# Side-chain requirements of a minibinder against a RelE/ParE family toxin

The target was a type II toxin-antitoxin system RelE/ParE family toxin from Campylobacterota, possibly a single domain of the full protein.

Target sequence: MKILCTETFEKQLKHILKPMANQNFEDTKKFKTYLDTILINIPTKAAKYKKSVYYDNENVKDVEYEQYTIVFYIDELNNSYVILGIFDKNN

Starting minibinder, 90 residues: MKIKTKKFLDIVETTAKEFGNALSSLFHSSVALGLIRRGLDEPENMVPIDLADKILKEEYPIFKGIIKNSKELTKDLDEFVAEVFKRLGL

The predicted pose of the binder on its target:
């Protein structure tokens, strides 16, 4: 069972982390640590997450963390969880 | 001796993908955050090799602590990090 991150997710995460780190690095480090914990637990918790409101697909789910939404895809064919993006839900 | 930030981060990413570690992007972004803290996050920045060593030694124990409860994700982590150090000449 694999967890894969898209280039889109990586760019979105960088966009979130850089200004956050410039404002308060220690809070950013805590945020990143909790985010990593959420992501590694996606395979264990995937069934409890709701169908995404952003994609018309039963295998795309949303994870809410603080003001952010993480969107992932359950790729049954390749036995993987694909992290599609992360964004501020208030934007 | 110095290394470009782009090469440092590329070695981390490439090595993780070769080990089949599904969380390569997560460790890569942890290392990138260490570079952001130090103002060395632009691709053409020059990173002293002893600073690259320091960043890896700071970030790896934290990352390992996060994923330690996943047997599948942790089984090759020590080998992965050792290979990153090797490829950096550390």
């Amino acid at each position: 069972m694999k967890i894969l991150c898209t280039e889109t997710f990586e760019k979105q995460l960088k966009h979130i982390l850089k200004p956050m780190a410039n404002q308060n690095f220690e809070d950013t480090k805590k945020f990143k640590t909790y985010l990593d914990t959420i992501l590694i637990n996606i395979p264990t918790k995937a069934a409890k997450y709701k169908k995404s409101v952003y994609y018309d697909n039963e295998n795309v789910k949303d994870v809410e963390y603080e003001q952010y939404t993480i969107v992932f895809y359950i790729d049954e064919l390749n036995n993987s969880y694909v992290i599609l993006g992360i964004f501020d839900k208030n934007n | 001796m110095k290394i470009k930030t782009k090469k440092f981060l590329d070695i981390v990413e490439t090595t993780a993908k070769e080990f089949g570690n599904a969380l390569s992007s997560l460790f890569h972004s942890s290392v990138a955050l260490g570079l952001i803290r130090r103002g060395l996050d632009e691709p053409e920045n020059m990173v002293p090799i002893d600073l690259a060593d320091k960043i890896l030694k700071e970030e790896y124990p934290i990352f390992k602590g996060i994923i330690k409860n996943s047997k599948e994700l942790t089984k090759d982590l020590d080998e992965f990090v050792a290979e990153v150090f090797k490829r950096l000449g550390l």

The site on the target was mostly helical, with a strand contribution that included I3, L4 and C5. It combined nonpolar side chains, such as F9, F25, L39 and I40, with charged ones, including E10, K18, K29, K32 and D36. The binder faced it mainly through helices 2 and 3.

All structures were modelled, and every effect on binding described here was calculated rather than measured. Each round altered the working design, meaning the best binder up to that point, and was judged against it. Below, residues belong to the binder unless assigned to the target.

## 1. S29→Y and I66→F

With S29→Y in helix 2 and I66→F in helix 3, predicted affinity was far lower. S29 had hydrogen-bonded to target K32, while I66 had rested against target D36, T37 and I40. The variant could not be placed reliably on the target. Two aromatic rings may have crowded the interface, but neither substitution could be blamed individually.

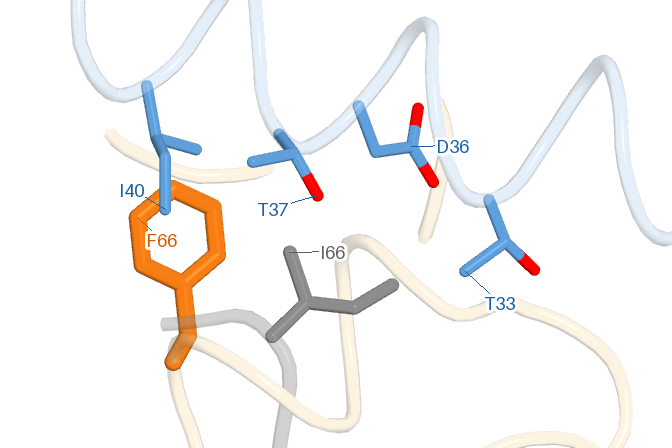
I66→F overlaid on the earlier pose, with the old side chain gray, the new one orange and target T33, D36, T37 and I40 blue. Dashes in these pictures mark polar contacts in a single prediction; only those that persist from model to model count as bonds in the text.

## 2. L33→K

The helix 2 substitution L33→K made the modelled interaction much weaker. Leucine had nestled against target F25, T28 and K32, whereas lysine yielded no dependable binding arrangement. A positive charge was probably ill suited to a partly nonpolar patch bordered by target lysines.

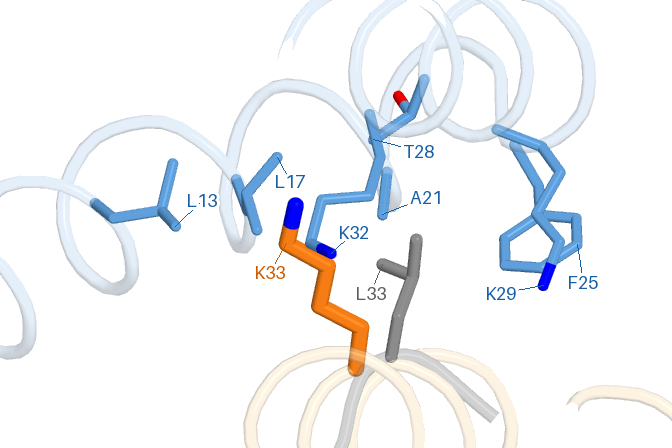
L33→K superimposed on the earlier pose, near target F25, T28, K29 and K32.

## 3. L23→W

The variant carrying L23→W in helix 2 was predicted to bind more tightly and became the working design. Leucine had touched target I40, but tryptophan found no consistent partner in this model. Elsewhere, L26 gained contact with target F9, and F63 with target I40, so the benefit may have come indirectly through neighbouring side chains.

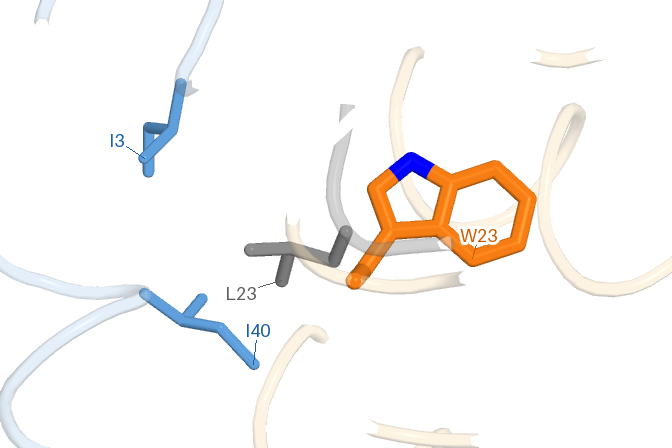
L23→W with target I3 and I40.

## 4. I66→V

Predicted affinity fell with I66→V in helix 3. Isoleucine had contacted target I40; valine kept that contact and also met target D36, but F63 lost its hold on target I40. Removing one carbon may have loosened the shared hydrophobic packing.

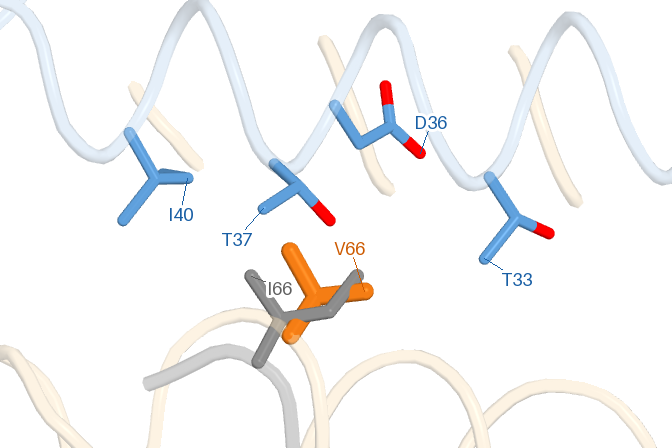
I66→V beside target T33, D36, T37 and I40.

## 5. F63→Q

F63→Q, also in helix 3, was expected to hurt binding. The ring had lain against target D36 and I40, and glutamine instead hydrogen-bonded to that aspartate. Although L73 now reached target I40, L26 withdrew from target F9 and I40. The new polar bond apparently did not compensate for the lost nonpolar packing.

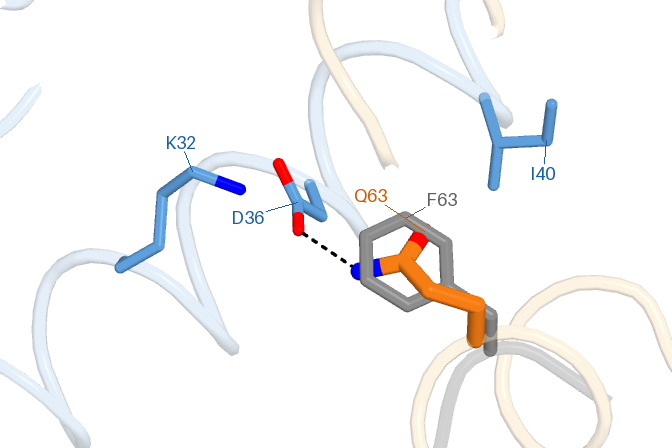
F63→Q with target K32, D36 and I40.

## 6. E59→L

After E59→L in helix 3, the design was predicted to bind far more weakly. Glutamate had formed a salt bridge with target K29, whereas leucine made no lasting contact. The binder shifted, losing the backbone hydrogen bond from A22 to target I3, along with the contacts of L26 with target F9 and L33 with target K29. The charge pair may have helped position the whole binder.

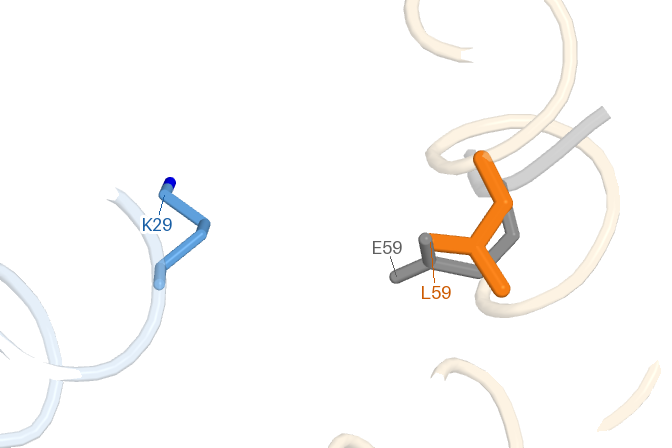
E59→L and target K29.

## 7. I62→V

The modelled interaction got weaker with I62→V in helix 3. Isoleucine had only grazed target K29 and T33, and valine brushed just the threonine. Such marginal contacts did not readily explain the result.

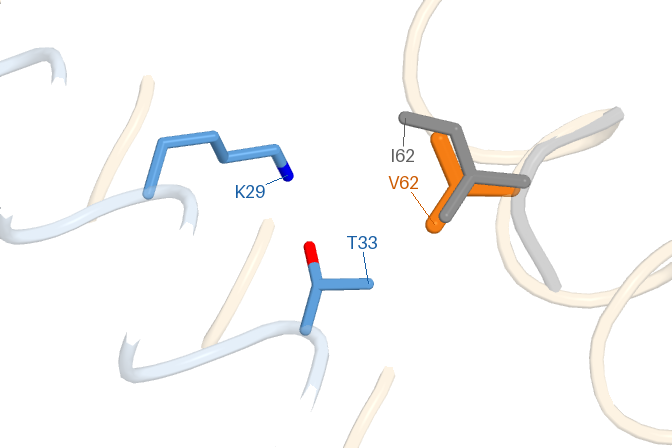
I62→V near target K29 and T33.

## 8. L33→V

L33→V lowered predicted affinity sharply. In the working design, this helix 2 leucine lay among target F25, T28, K29 and K32; with valine, the binder's placement became uncertain. Hydrophobicity alone therefore seemed insufficient. Valine is shorter and less favourable in helices, and either property could have mattered.

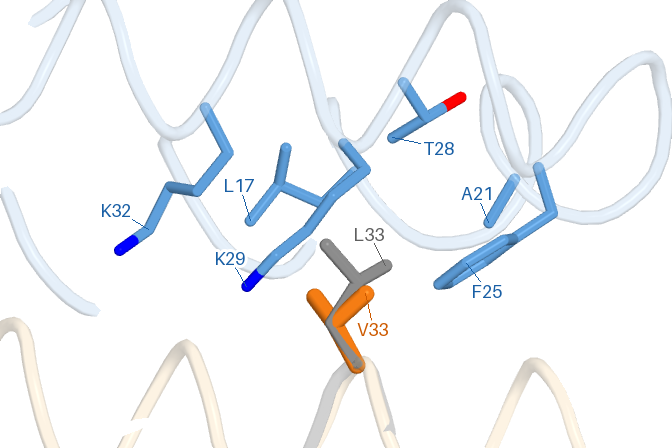
L33→V overlaid on the earlier pose, among target A21, F25, T28, K29 and K32.

## 9. S29→T

Introducing S29→T in helix 2 gave a design predicted to bind more weakly. Serine's hydrogen bond to target K32 gave way to threonine packing against target L13. S30 gained a hydrogen bond to target D36, while L26 parted from target F9. Threonine retains a hydroxyl, so its extra methyl group was the likely disturbance.

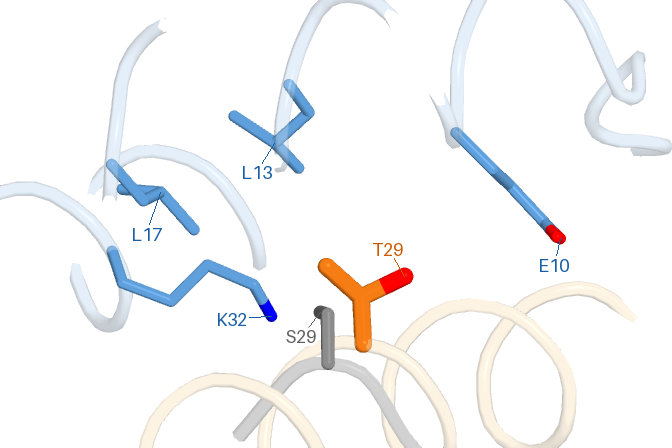
S29→T with target E10, L13, L17 and K32.

## 10. F63→D

F63→D in helix 3 was expected to hurt binding severely. Aspartate kept none of the ring's contacts with target D36 and I40. Packing also disappeared between L26 and target F9, L33 and target T28, and I66 and target I40. Like glutamine, aspartate removed nonpolar surface, and repulsion from target D36 may explain its larger penalty.

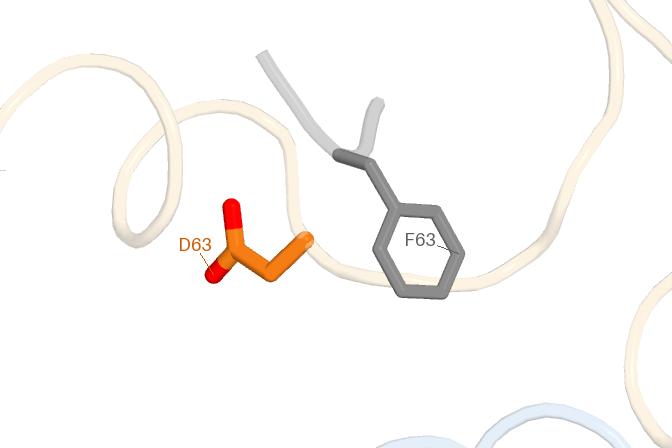
F63→D with the old binder superimposed on the new pose and no target residue near enough to draw.

## 11. L26→W

Predicted affinity was lower with L26→W in helix 2. Leucine had fitted against target F9, D36, L39 and I40. Tryptophan kept the last two, and the backbone hydrogen bond to target K32, but exchanged the others for target I3 and I83. F63 also lost contact with target I40, suggesting that the larger ring disrupted the surrounding fit.

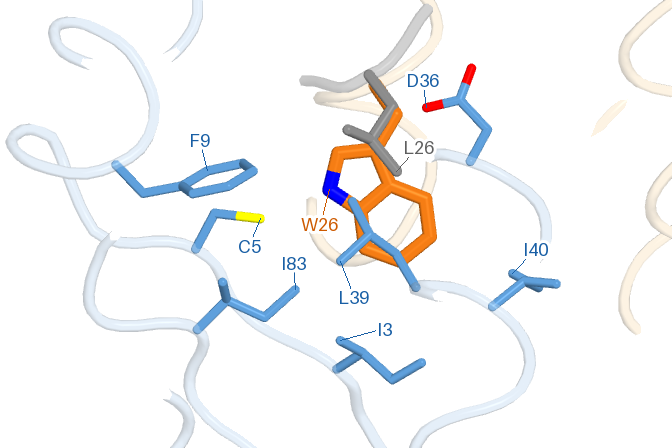
L26→W among target I3, F9, D36, L39, I40 and I83.

## 12. E59→N

With E59→N in helix 3, the modelled interaction became far weaker. The salt bridge to target K29 vanished, and asparagine found no stable partner. L26, L33 and F63 lost their contacts with target F9, K29 and I40, respectively. Since polar and nonpolar replacements fared similarly, glutamate's charge and reach were probably what mattered.

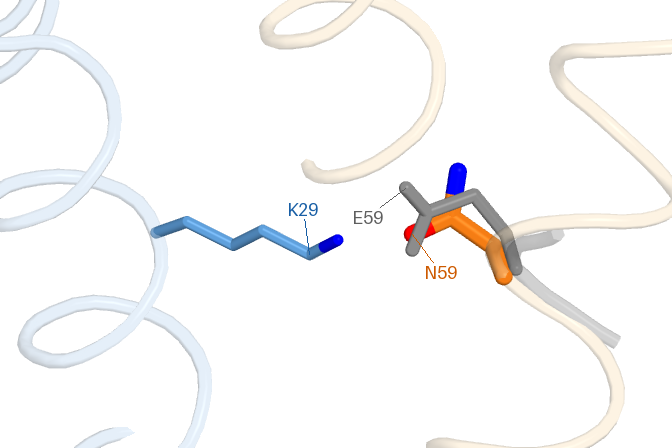
E59→N and target K29.

## 13. A22→L and L33→A

Combining A22→L and L33→A in helix 2 gave much lower predicted affinity. A22 had packed against target I3 and shared a backbone hydrogen bond with it, while L33 had contacted target F25, T28, K29 and K32. No trustworthy complex emerged for the variant. Earlier rounds made the loss of L33 a plausible cause, but the two effects were not separated.

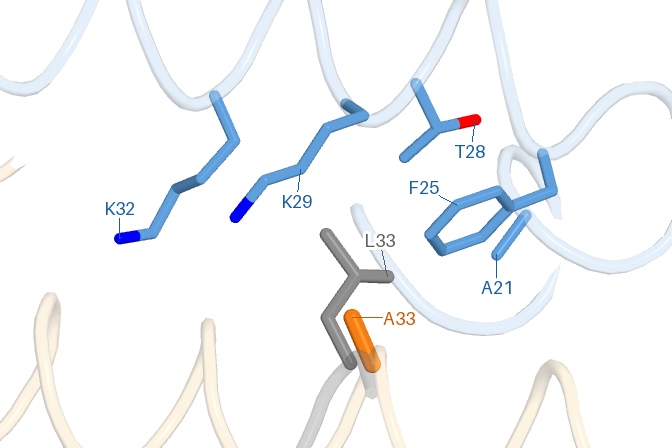
L33→A laid over the earlier pose, with target A21, F25, T28, K29 and K32.

## 14. R37→H and D41→N

Together, R37→H in helix 2 and D41→N in the following loop were expected to help binding, and both entered the working design. Histidine preserved arginine's packing against target F25 but not its salt bridge to target E26. Asparagine only skimmed target K18, formerly aspartate's salt-bridge partner, and S29 lost its hydrogen bond to target K32. These losses did not explain the gain, although histidine's ring may have suited the target phenylalanine better.

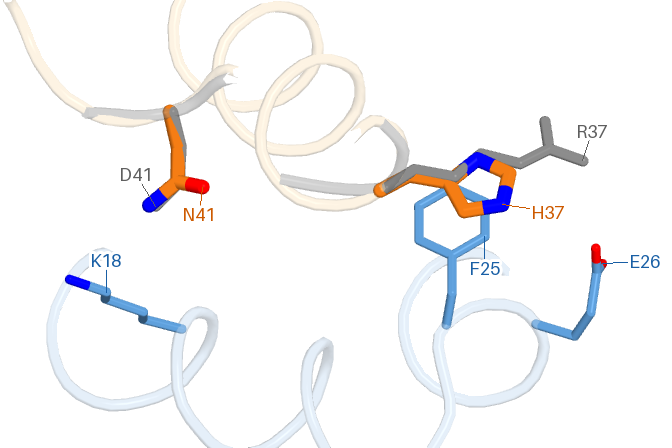
R37→H and D41→N with target K18, F25 and E26.

## 15. N41→D

The loop reversion N41→D left predicted affinity essentially unchanged, and the working design kept N41. Aspartate turned a glancing contact with target K18 back into a salt bridge, apparently to little effect. Because H37 performed similarly with either residue, the preceding gain probably came from R37→H.

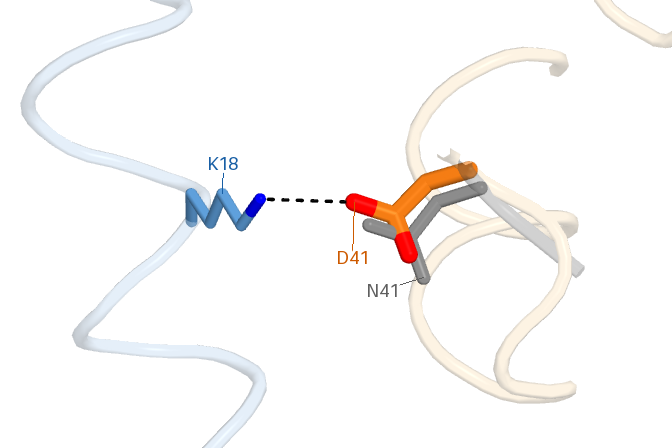
N41→D beside target K18.

## 16. A22→Q

The design bearing A22→Q in helix 2 was predicted to bind much more weakly. Alanine had sat against target I3 and L4, with a backbone-to-backbone hydrogen bond to the former. Glutamine retained only the packing against target I3, and L26 lost target F9. S29 regained its bond to target K32 and E13 moved away from the like-charged target E10, yet neither compensated. The longer side chain probably prevented a close approach to the strand.

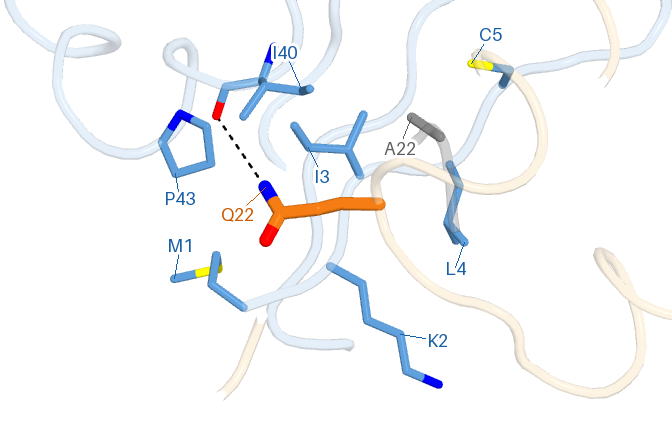
A22→Q near target residues including K2, I3, L4 and C5.

## 17. S30→N

S30→N in helix 2 weakened the modelled interaction. Both side chains hydrogen-bonded to target K32, and S29 recovered its own bond to that lysine. However, L33 lost target K29, and I66 exchanged target I40 for target D36. Accommodating the larger amide may have compromised nearby packing.

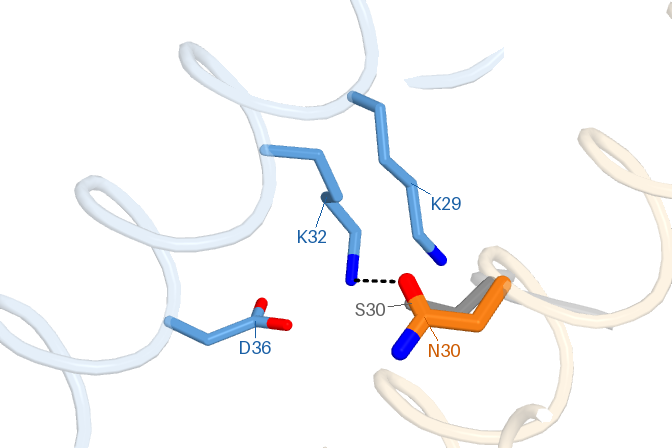
S30→N with target K29, K32 and D36.

## 18. W23→L

Predicted affinity rose with the helix 2 reversion W23→L, which was carried forward. Here both side chains contacted target I40. With leucine, S29 bonded to target K32, I66 reached target D36 and E13 no longer lay close to target E10, although F63 and I67 lost target I40. The contrast with round 3 suggested that the preference at position 23 depended on the rest of the binder, which now carried H37 and N41.

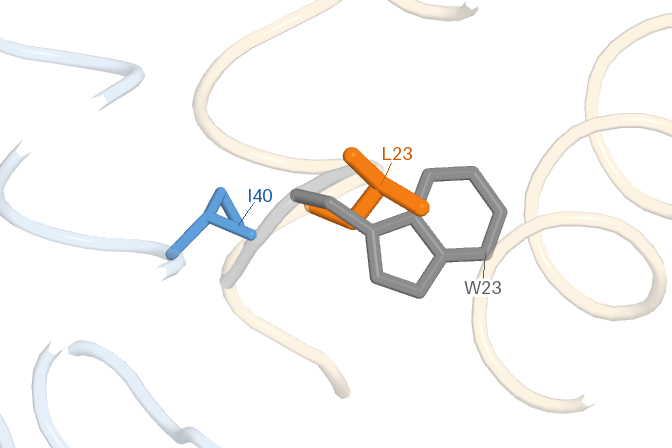
W23→L beside target I40.

## The resulting design and the target's preferences

The best design overall came from round 18 and was predicted to bind far more tightly than the start. With leucine restored at position 23, it differed only by R37→H and D41→N.

Final sequence: MKIKTKKFLDIVETTAKEFGNALSSLFHSSVALGLIHRGLNEPENMVPIDLADKILKEEYPIFKGIIKNSKELTKDLDEFVAEVFKRLGL

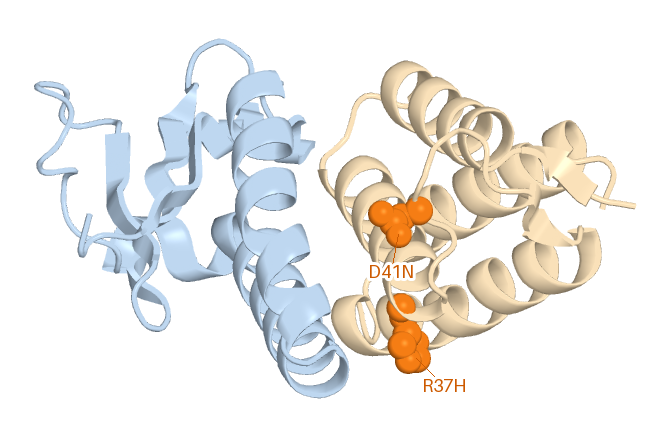
The final complex, with the target pale blue, the binder pale orange and the substituted side chains H37 and N41 as orange spheres.

The predictions favoured a closely fitted helix 2. Leucine suited position 33, against target F25, T28, K29 and K32, and position 26, against target F9, D36, L39 and I40. Small residues were preferred alongside them: alanine at 22, allowing a backbone bond to target I3, and serines at 29 and 30 beside target K32. Histidine appeared preferable to arginine at 37, next to target F25. On helix 3, the models favoured glutamate at 59 to pair with target K29, phenylalanine at 63 and isoleucine at 66 near target D36 and I40, and isoleucine at 62.

The same predictions argued against shortening or charging L33, removing the charge of E59, making F63 polar, trimming I62 or I66, and enlarging residues 22, 26, 29 or 30. Position 41 accepted either asparagine or aspartate, while the choice between leucine and tryptophan at 23 was best judged in the context of the surrounding sequence.